# Fitting a nanobody to an NTF2 family protein

Let's begin with an arginine. It sits on a strand of our target, a nuclear transport factor 2 family protein from Actinomycetes, and offers a binder both a long, charged side chain and a backbone open to hydrogen bonding.

Here is the target: MSETDELAQLGATVEALAAKVRALEDQVEIAQLVAQYGPAVDSGSGEAAAALWTEDGVFDAIPHLRMEGRDGIVGMVHGSGHQSVIHNGCGHVLTAPHVVVDGDHATGRSHALHLRWDAEAGRFWVFQVSANTWRWVRT

And here is our starting nanobody: QVQLVESGGGLVQPGGSLRLSCAASRSIENLLSVGWYRQAPGKERESVASHYGDGYTYYADSVKGRFTISRDNAKNTVYLQMNSLKPEDTAVYYCTTYDEMTGEASWGQGTQVTVSS

A model of the two together, with the target as the first chain:
């Protein structure tokens, strides 16, 4: 193998490794985004929650709730309905998503556990389990 | 459980207007959302418009600029003003609410809107 062939093979290897690093970085960044959601909505931090979406992002809970854009998410979190849930005690615990990255886009699936405080029993209980489908874009 | 009764449907010519009303049996003030869905014959039920607690509204692309959702918390009533009606707006329109505190989704029995020349 000539020196030119060895340099070309090394270059291809570096490119392959860089692509793997980018894919791993995407996985970590997505995991961080998902991890922020529960704390943001449970603390009533509407702007922090909305910042996890792109400006044209969509939150869609078929059939009863669809919000387009960050203003919808801020409104949901700051609304009296959600504030009442917070004041009574709640937790949104999101599972780690299964993530498939394809270029500047990614898709994934996870569960969310919606916990509520039962004051009479003195414990949290699982109010709802959601099956979530996610779409992420690199910005 | 919230009971919902729709009214205001009917037969109207293309380009006409209708105002749908949805009377709720309990307060709608602290509900996460109130909204309207529709179902045309042979099609799946689709979201038309929704109104959320702080005043945010959603509209399906097919109705933007023509339909307006509003609510009157004092009367426990949700409205859908439908202008510039088209034959493709023909459907049964359903009022719906979602209470985040209880997890209850409620639906009315529907009101027929027919747009025909």
């Amino acid at each position: 193998m000539s020196e030119t062939d060895e340099l070309a093979q090394l270059g291809a290897t570096v490119e392959a490794l860089a692509a793997k690093v980018r894919a791993l970085e995407d996985q970590v960044e997505i995991a961080q985004l998902v991890a922020q959601y529960g704390p943001a909505v449970d603390s009533g931090s509407g702007e922090a929650a909305a910042a996890l979406w792109t400006e044209d992002g969509v939150f869609d809970a078929i059939p009863h709730l669809r919000m387009e854009g960050r203003d919808g998410i801020v409104g949901m979190v700051h609304g009296s309905g959600h504030q009442s849930v917070i004041h009574n005690g709640c937790g949104h615990v999101l599972t780690a998503p299964h993530v498939v990255v394809d270029g500047d886009h990614a898709t994934g699936r996870s569960h969310a556990l919606h916990l509520r405080w039962d004051a009479e029993a003195g414990r949290f209980w699982v109010f709802q389990v959601s099956a979530n489908t996610w779409r992420w874009v690199r910005t | 459980q919230v009971q919902l009764v729709e009214s205001g449907g009917g037969l109207v010519q293309p380009g006409g207007s209708l105002r749908l009303s949805c009377a709720a049996s309990r307060s709608i003030e602290n509900l996460l959302s109130v909204g309207w869905y529709r179902q045309a014959p042979g099609k799946e039920r689709e979201s038309v418009a929704s109104h959320y607690g702080d005043g945010y509204t959603y509209y399906a692309d097919s109705v933007k600029g023509r339909f307006t959702i509003s609510r009157d918390n004092a009367k426990n009533t949700v409205y859908l003003q439908m202008n510039s009606l088209k034959p493709e707006d023909t459907a049964v329109y359903y009022c719906t609410t979602y209470d985040e505190m209880t997890g209850e989704a409620s639906w009315g029995q529907g009101t027929q809107v027919t747009v025909s020349s």

Numbering runs sequentially along each chain, without an antibody scheme. All structures and binding effects here come from a computational model, not from measurement.

That arginine is R66, in the target strand running from H64 to E68. At the start, the binder's S33, Y52 and Y56 hydrogen-bond to this strand's backbone, while its E100 and M101 reach the target's helix around V85 and nearby R116. Each mutant is built on the best design so far, which we call the template.

## 1. Y52E/Y56A

We start in CDR2 with Y52E/Y56A, which underperforms the template in silico. In the template, binder Y52 lies across target L65, R66 and M67 and bonds to the R66 backbone. Binder Y56 bonds to the target's E68 backbone and rests on D71 and G72. The mutant cannot be placed reliably, so we can only suspect that glutamate and alanine give up too much packing surface between them.

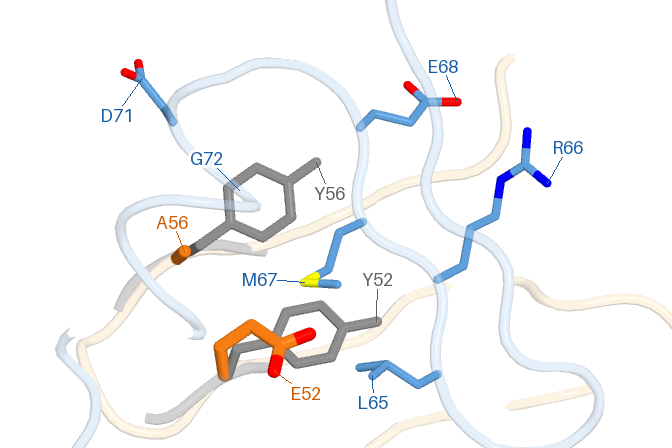
Y52E/Y56A near target L65 to E68, with old side chains in gray, new ones in orange and target residues in blue. Only one of the repeated predictions is pictured each time, with dashes for its possible hydrogen bonds; only those that persist from model to model count as bonds in the text.

## 2. Y52W/Y56F

Y52W/Y56F keeps both positions aromatic, and it too is expected to reduce affinity. Tryptophan is bulkier than tyrosine, and phenylalanine lacks the hydroxyl. We have no trustworthy structure, but aromatic rings alone seem insufficient along this strand. Both tyrosines stay.

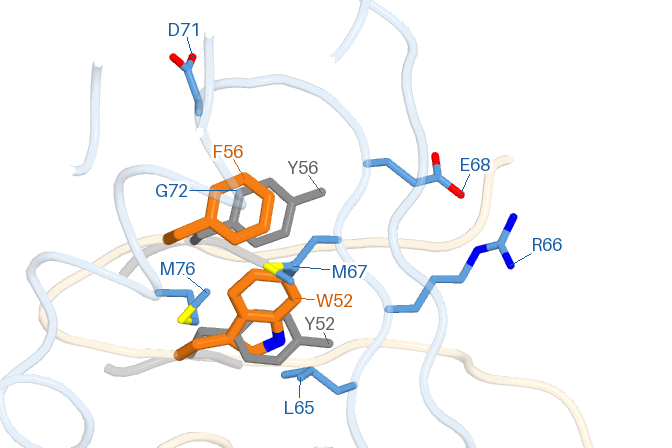
Y52W/Y56F beside target L65 to E68, D71, G72 and M76.

## 3. L32F/D54N

Pairing CDR1 and CDR2 mutations, L32F/D54N underperforms in silico. Binder L32 only grazes target L65 and M76 in the template, and binder D54 rests on target G75. The mutant adds bulk and removes a charge, but its placement is too uncertain to tell us which matters.

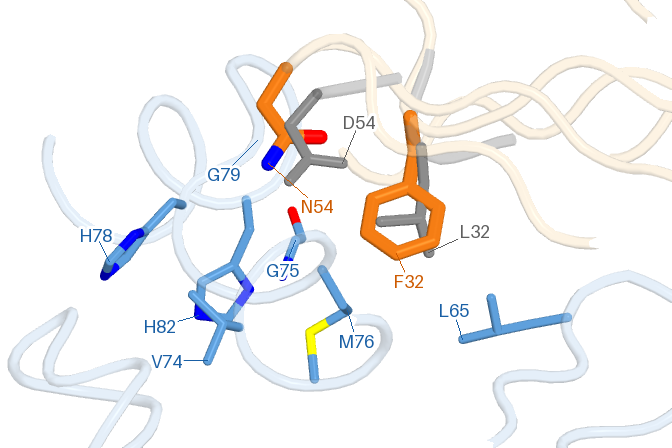
L32F/D54N with target L65, G75, M76 and their neighbours.

## 4. S33N/G103Y

The prediction for S33N/G103Y is reduced affinity. The template's S33, in CDR1, bonds to the backbone of target H64, and its G103, in CDR3, just brushes target F127. Replacing glycine with a large ring might crowd or stiffen the loop, though no dependable pose supports that guess.

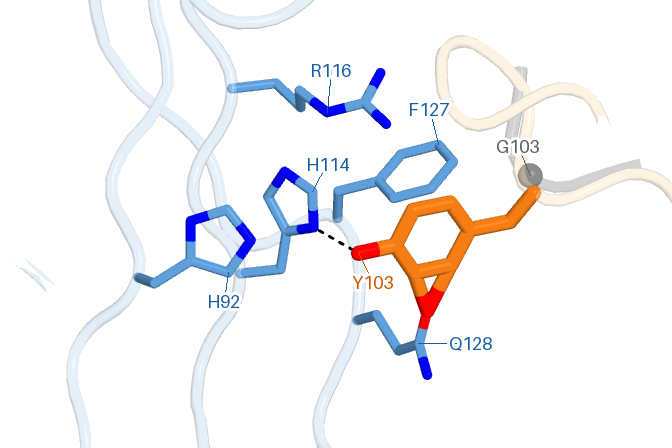
G103Y near target H114, R116 and F127.

## 5. D54N/Y98A

Next comes D54N/Y98A, which underperforms in silico. Binder Y98, in CDR3, leans against target H64, and alanine cannot supply that ring. However, the binding geometry is unresolved and D54N is present again, so we cannot assign blame. The starting design remains our template.

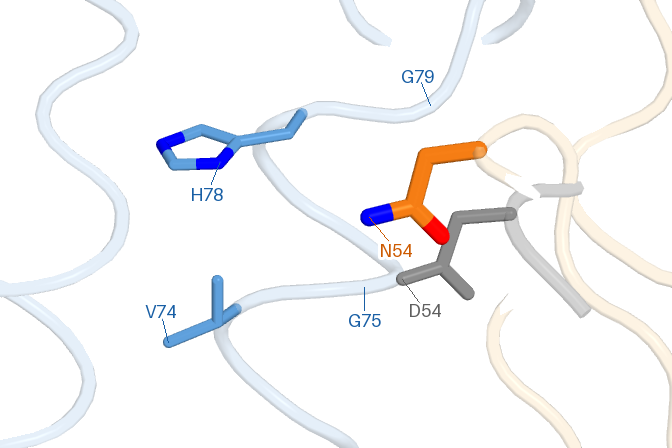
D54N beside target V74, G75, H78 and G79.

## 6. N30D/D54Y

N30D/D54Y performs about the same as the template in silico. In CDR1, position 30 loses its hydrogen bond to target S80. Meanwhile, the new Y54 reaches beyond target G75 to L65 and M76 and bonds to the R66 backbone. Binder Y56 shifts its bond from the backbone of target E68 to the side chain. Gains and losses may cancel, and neither mutation is kept.

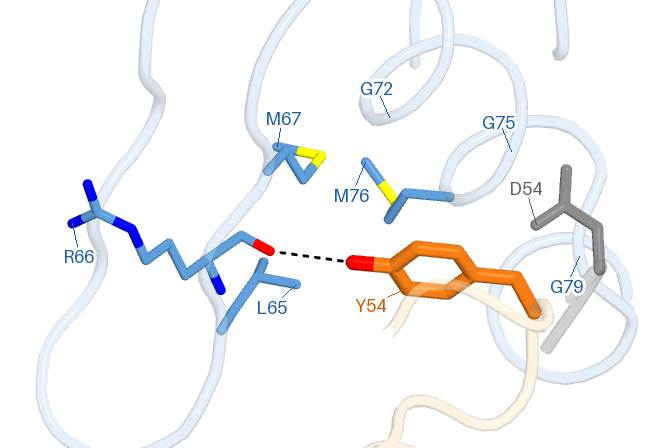
D54Y among target L65, R66, G75 and M76.

## 7. Y58S/A105G

Y58S/A105G shrinks a side chain in each of CDR2 and CDR3, and it outperforms the template in silico. Where binder Y58 lay against target R66 and E68, serine bonds to the R66 backbone. Binder G105 only skims target H64. Elsewhere, the binder's Y37 gains contact with target H64 and a bond to the L65 backbone, and its S33 meets L65. Less bulk perhaps lets the nanobody settle against the strand. Both mutations enter the template.

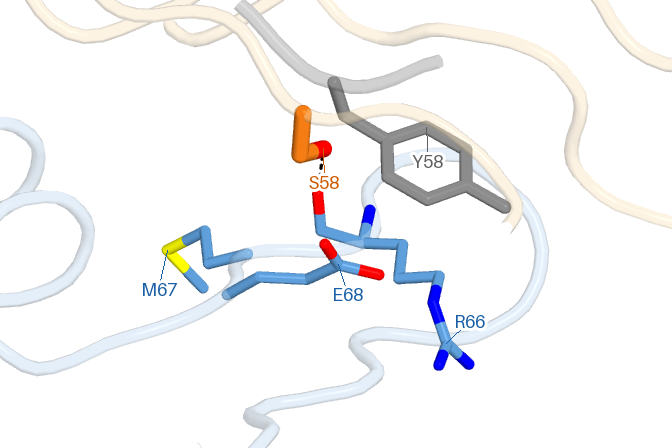
Y58S next to target R66, M67 and E68.

## 8. L31T/S50Y

With L31T/S50Y, affinity is expected to rise. In CDR1, L31 had no stable partner, whereas T31 touches target G81 and bonds through its own backbone to S80. In CDR2, S50 bonded to the target's R66 backbone. Y50 extends that bonding to the H64 and L65 backbones and lies against L65 and R66.

Tyrosine plausibly suits an exposed strand because it combines a polar tip with a broad packing surface. Some contacts are lost, including binder Y37's bond to target P63, but we carry the pair forward.

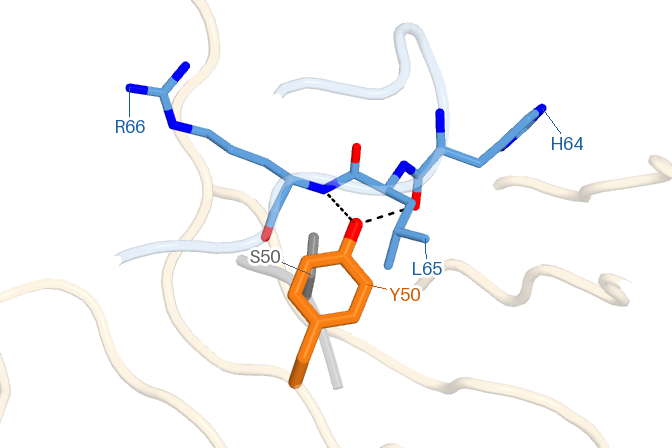
S50Y alongside target H64, L65 and R66.

## 9. Y59M/E100Q

Y59M/E100Q is expected to enhance affinity. Position 59, in CDR2, hardly reaches target E68 before or after. In CDR3, Q100 keeps its backbone bond to target R116 and still rests on H82, but loses the H82 hydrogen bond and trades V85 for G81. The bond to target R66's backbone also passes from binder Y50 to Y52.

These contacts do not clearly explain the gain, although a neutral amide may cost less to bury than a carboxylate. This mutant becomes the template.

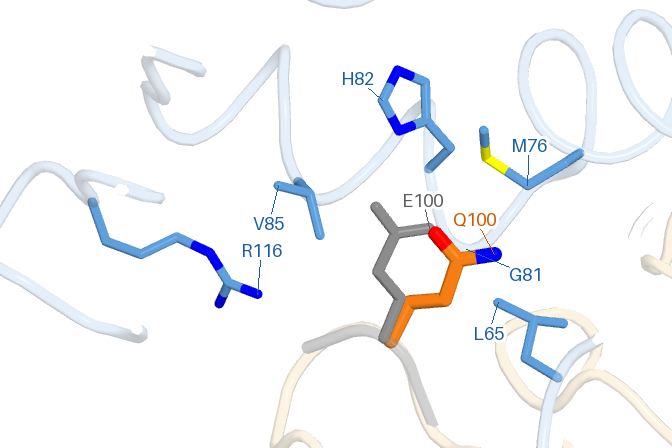
E100Q with target G81, H82, V85 and R116.

## 10. S33D/Y56G

Now take S33D/Y56G, which outperforms the template in silico. Binder S33 by now only grazes target L65, and aspartate makes fuller contact. Binder Y56, which has come to lie on target G75 and H78, becomes a glycine that scarcely reaches G75. That ring appears dispensable in this setting, though either mutation could drive the gain. We keep both.

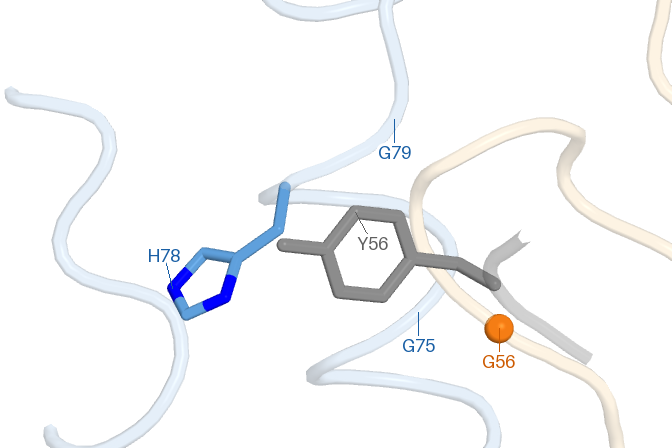
Y56G near target G75, H78 and G79.

## 11. N30D/L32Y

Predicted affinity is essentially unchanged by N30D/L32Y, both in CDR1. Position 30 stays at the fringe of target S80 and G81, and position 32 has no lasting contact with either side chain. There seems little to gain or lose here, and the template stands.

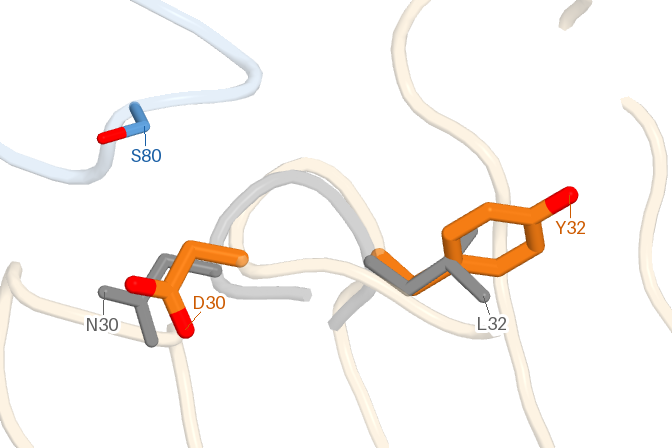
N30D/L32Y with target S80.

## 12. N30D/V34T

N30D/V34T, another CDR1 pair, comes out about level with the template in silico. Binder D30 again only brushes target S80 and G81, and neither valine nor the similarly shaped threonine at 34 engages the target steadily. We keep neither mutation.

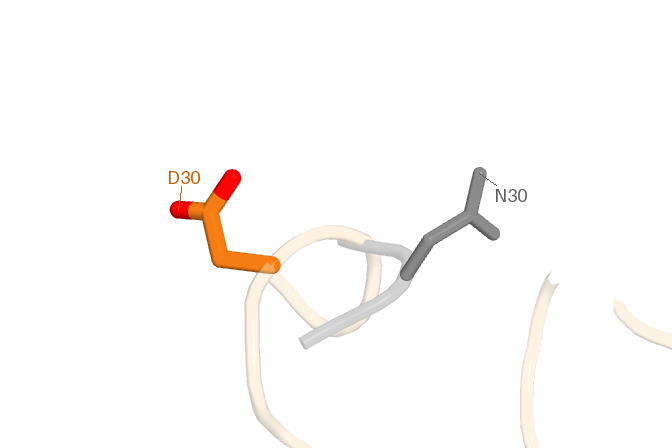
N30D with the old binder laid onto the new pose and no target residue close enough to draw.

## 13. Y52M/Y98F

Y52M/Y98F underperforms in silico by a wide margin. In the template, binder Y52 bonds to the target's R66 backbone and bridges M67 on the strand to G72, G75 and M76 on the helix. Methionine loses that bond and touches only L65 and M76. Binder F98 holds on to target H64 but lets go of L65.

The binder also loses D33's contact with target L65 and T96's bond to target H64, although its Y37 gains contacts. Losing the bridge is a likely cause, but we cannot separate it from Y98F. The template is unchanged.

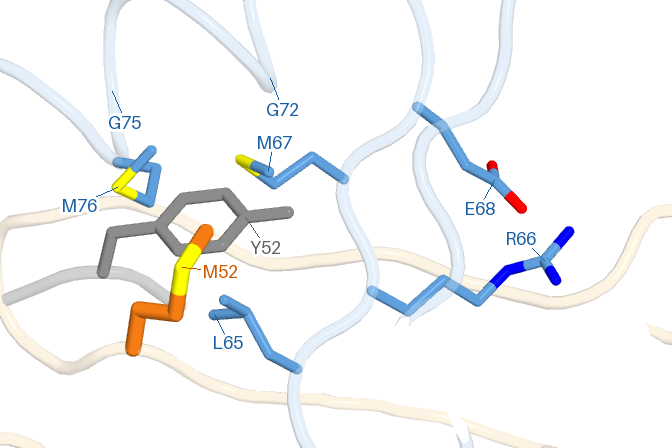
Y52M amid target L65 to E68, G72, G75 and M76.

## 14. D33I/T102L

D33I/T102L makes CDR1 and CDR3 more hydrophobic and is expected to reduce affinity. Locally, little changes: binder I33 still meets target L65, and position 102 remains marginal to target F127. Farther away, the binder's Y50, Y52 and T96 lose hydrogen bonds to the strand, while bonds form to target S80 and E68. That may be a poor exchange, and we set the mutant aside.

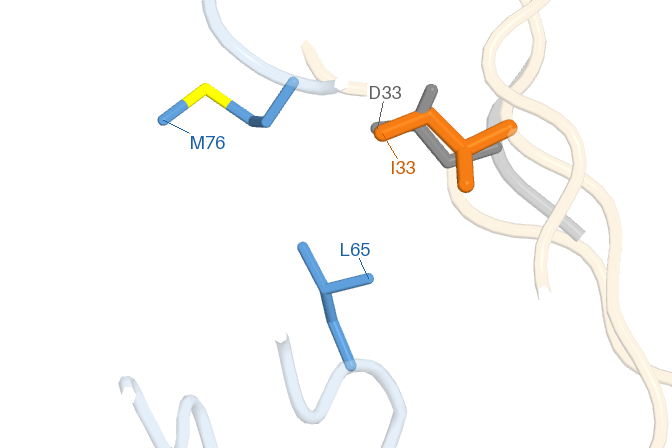
D33I beside target L65 and M76.

## 15. D54Y/M59E

In CDR2, D54Y/M59E underperforms the template in silico. Binder D54 now bonds to both the side chain and backbone of target S80. Tyrosine bonds there only through its own backbone, and binder T31 loses its S80 contact. Binder E59 also brings a like charge near target E68, though they hardly touch.

Recall that D54Y was tolerated alongside N30D, when D54 merely rested on target G75. The aspartate's new role, or M59E, could explain the difference. Neither mutation is kept.

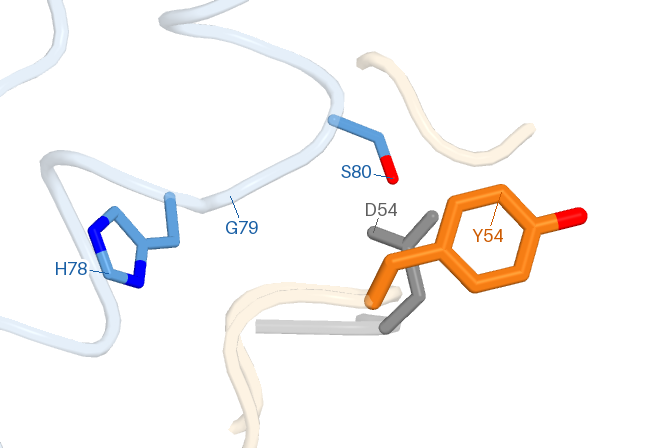
D54Y near target H78, G79 and S80.

## What this target wants

The best design overall is the mutant from step 10: QVQLVESGGGLVQPGGSLRLSCAASRSIENTLDVGWYRQAPGKERESVAYHYGDGGTSMADSVKGRFTISRDNAKNTVYLQMNSLKPEDTAVYYCTTYDQMTGEGSWGQGTQVTVSS

It carries L31T/S33D/S50Y/Y56G/Y58S/Y59M/E100Q/A105G and far outperforms the starting nanobody in silico, with a confidently predicted interface.

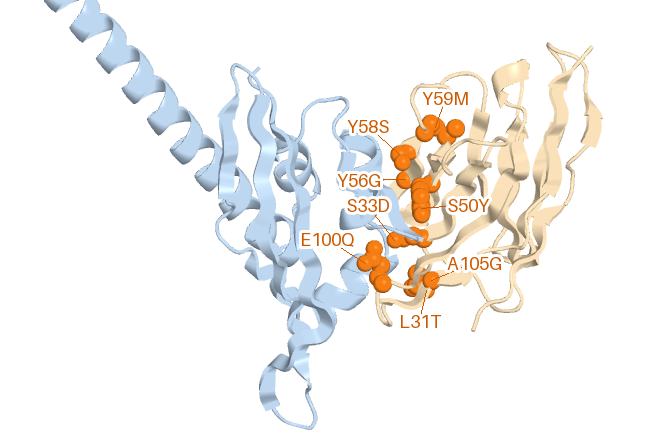
The final complex, with the target in pale blue, the binder in pale orange and side chains that differ from the start as orange spheres.

Because the mutations came in pairs, preferences at single positions are inferences. Above all, the predictions favor tyrosines along the target's H64 to E68 strand. Binder Y50 and Y52 combine packing with backbone hydrogen bonds, and Y98 covers target H64 and L65. Around them, the binder's D33 meets target L65, its S47 and T96 bond to R66 and H64 respectively, and its W107 rests on P63 and H64.

Toward the target's S80 to V85 helix, the predictions favor the binder's polar T31 and D54, neutral Q100 and hydrophobic M101, with the backbone at 100 and 101 holding target R116. They also favor small residues at binder positions 56, 58 and 105 in this setting, and seem indifferent to the late mutations at 30, 32 and 34.

What they disfavor are the mutants that replace binder Y52 or Y98, or that trade D33 or D54 for bulkier, more hydrophobic side chains once those aspartates are engaged with target L65 and S80.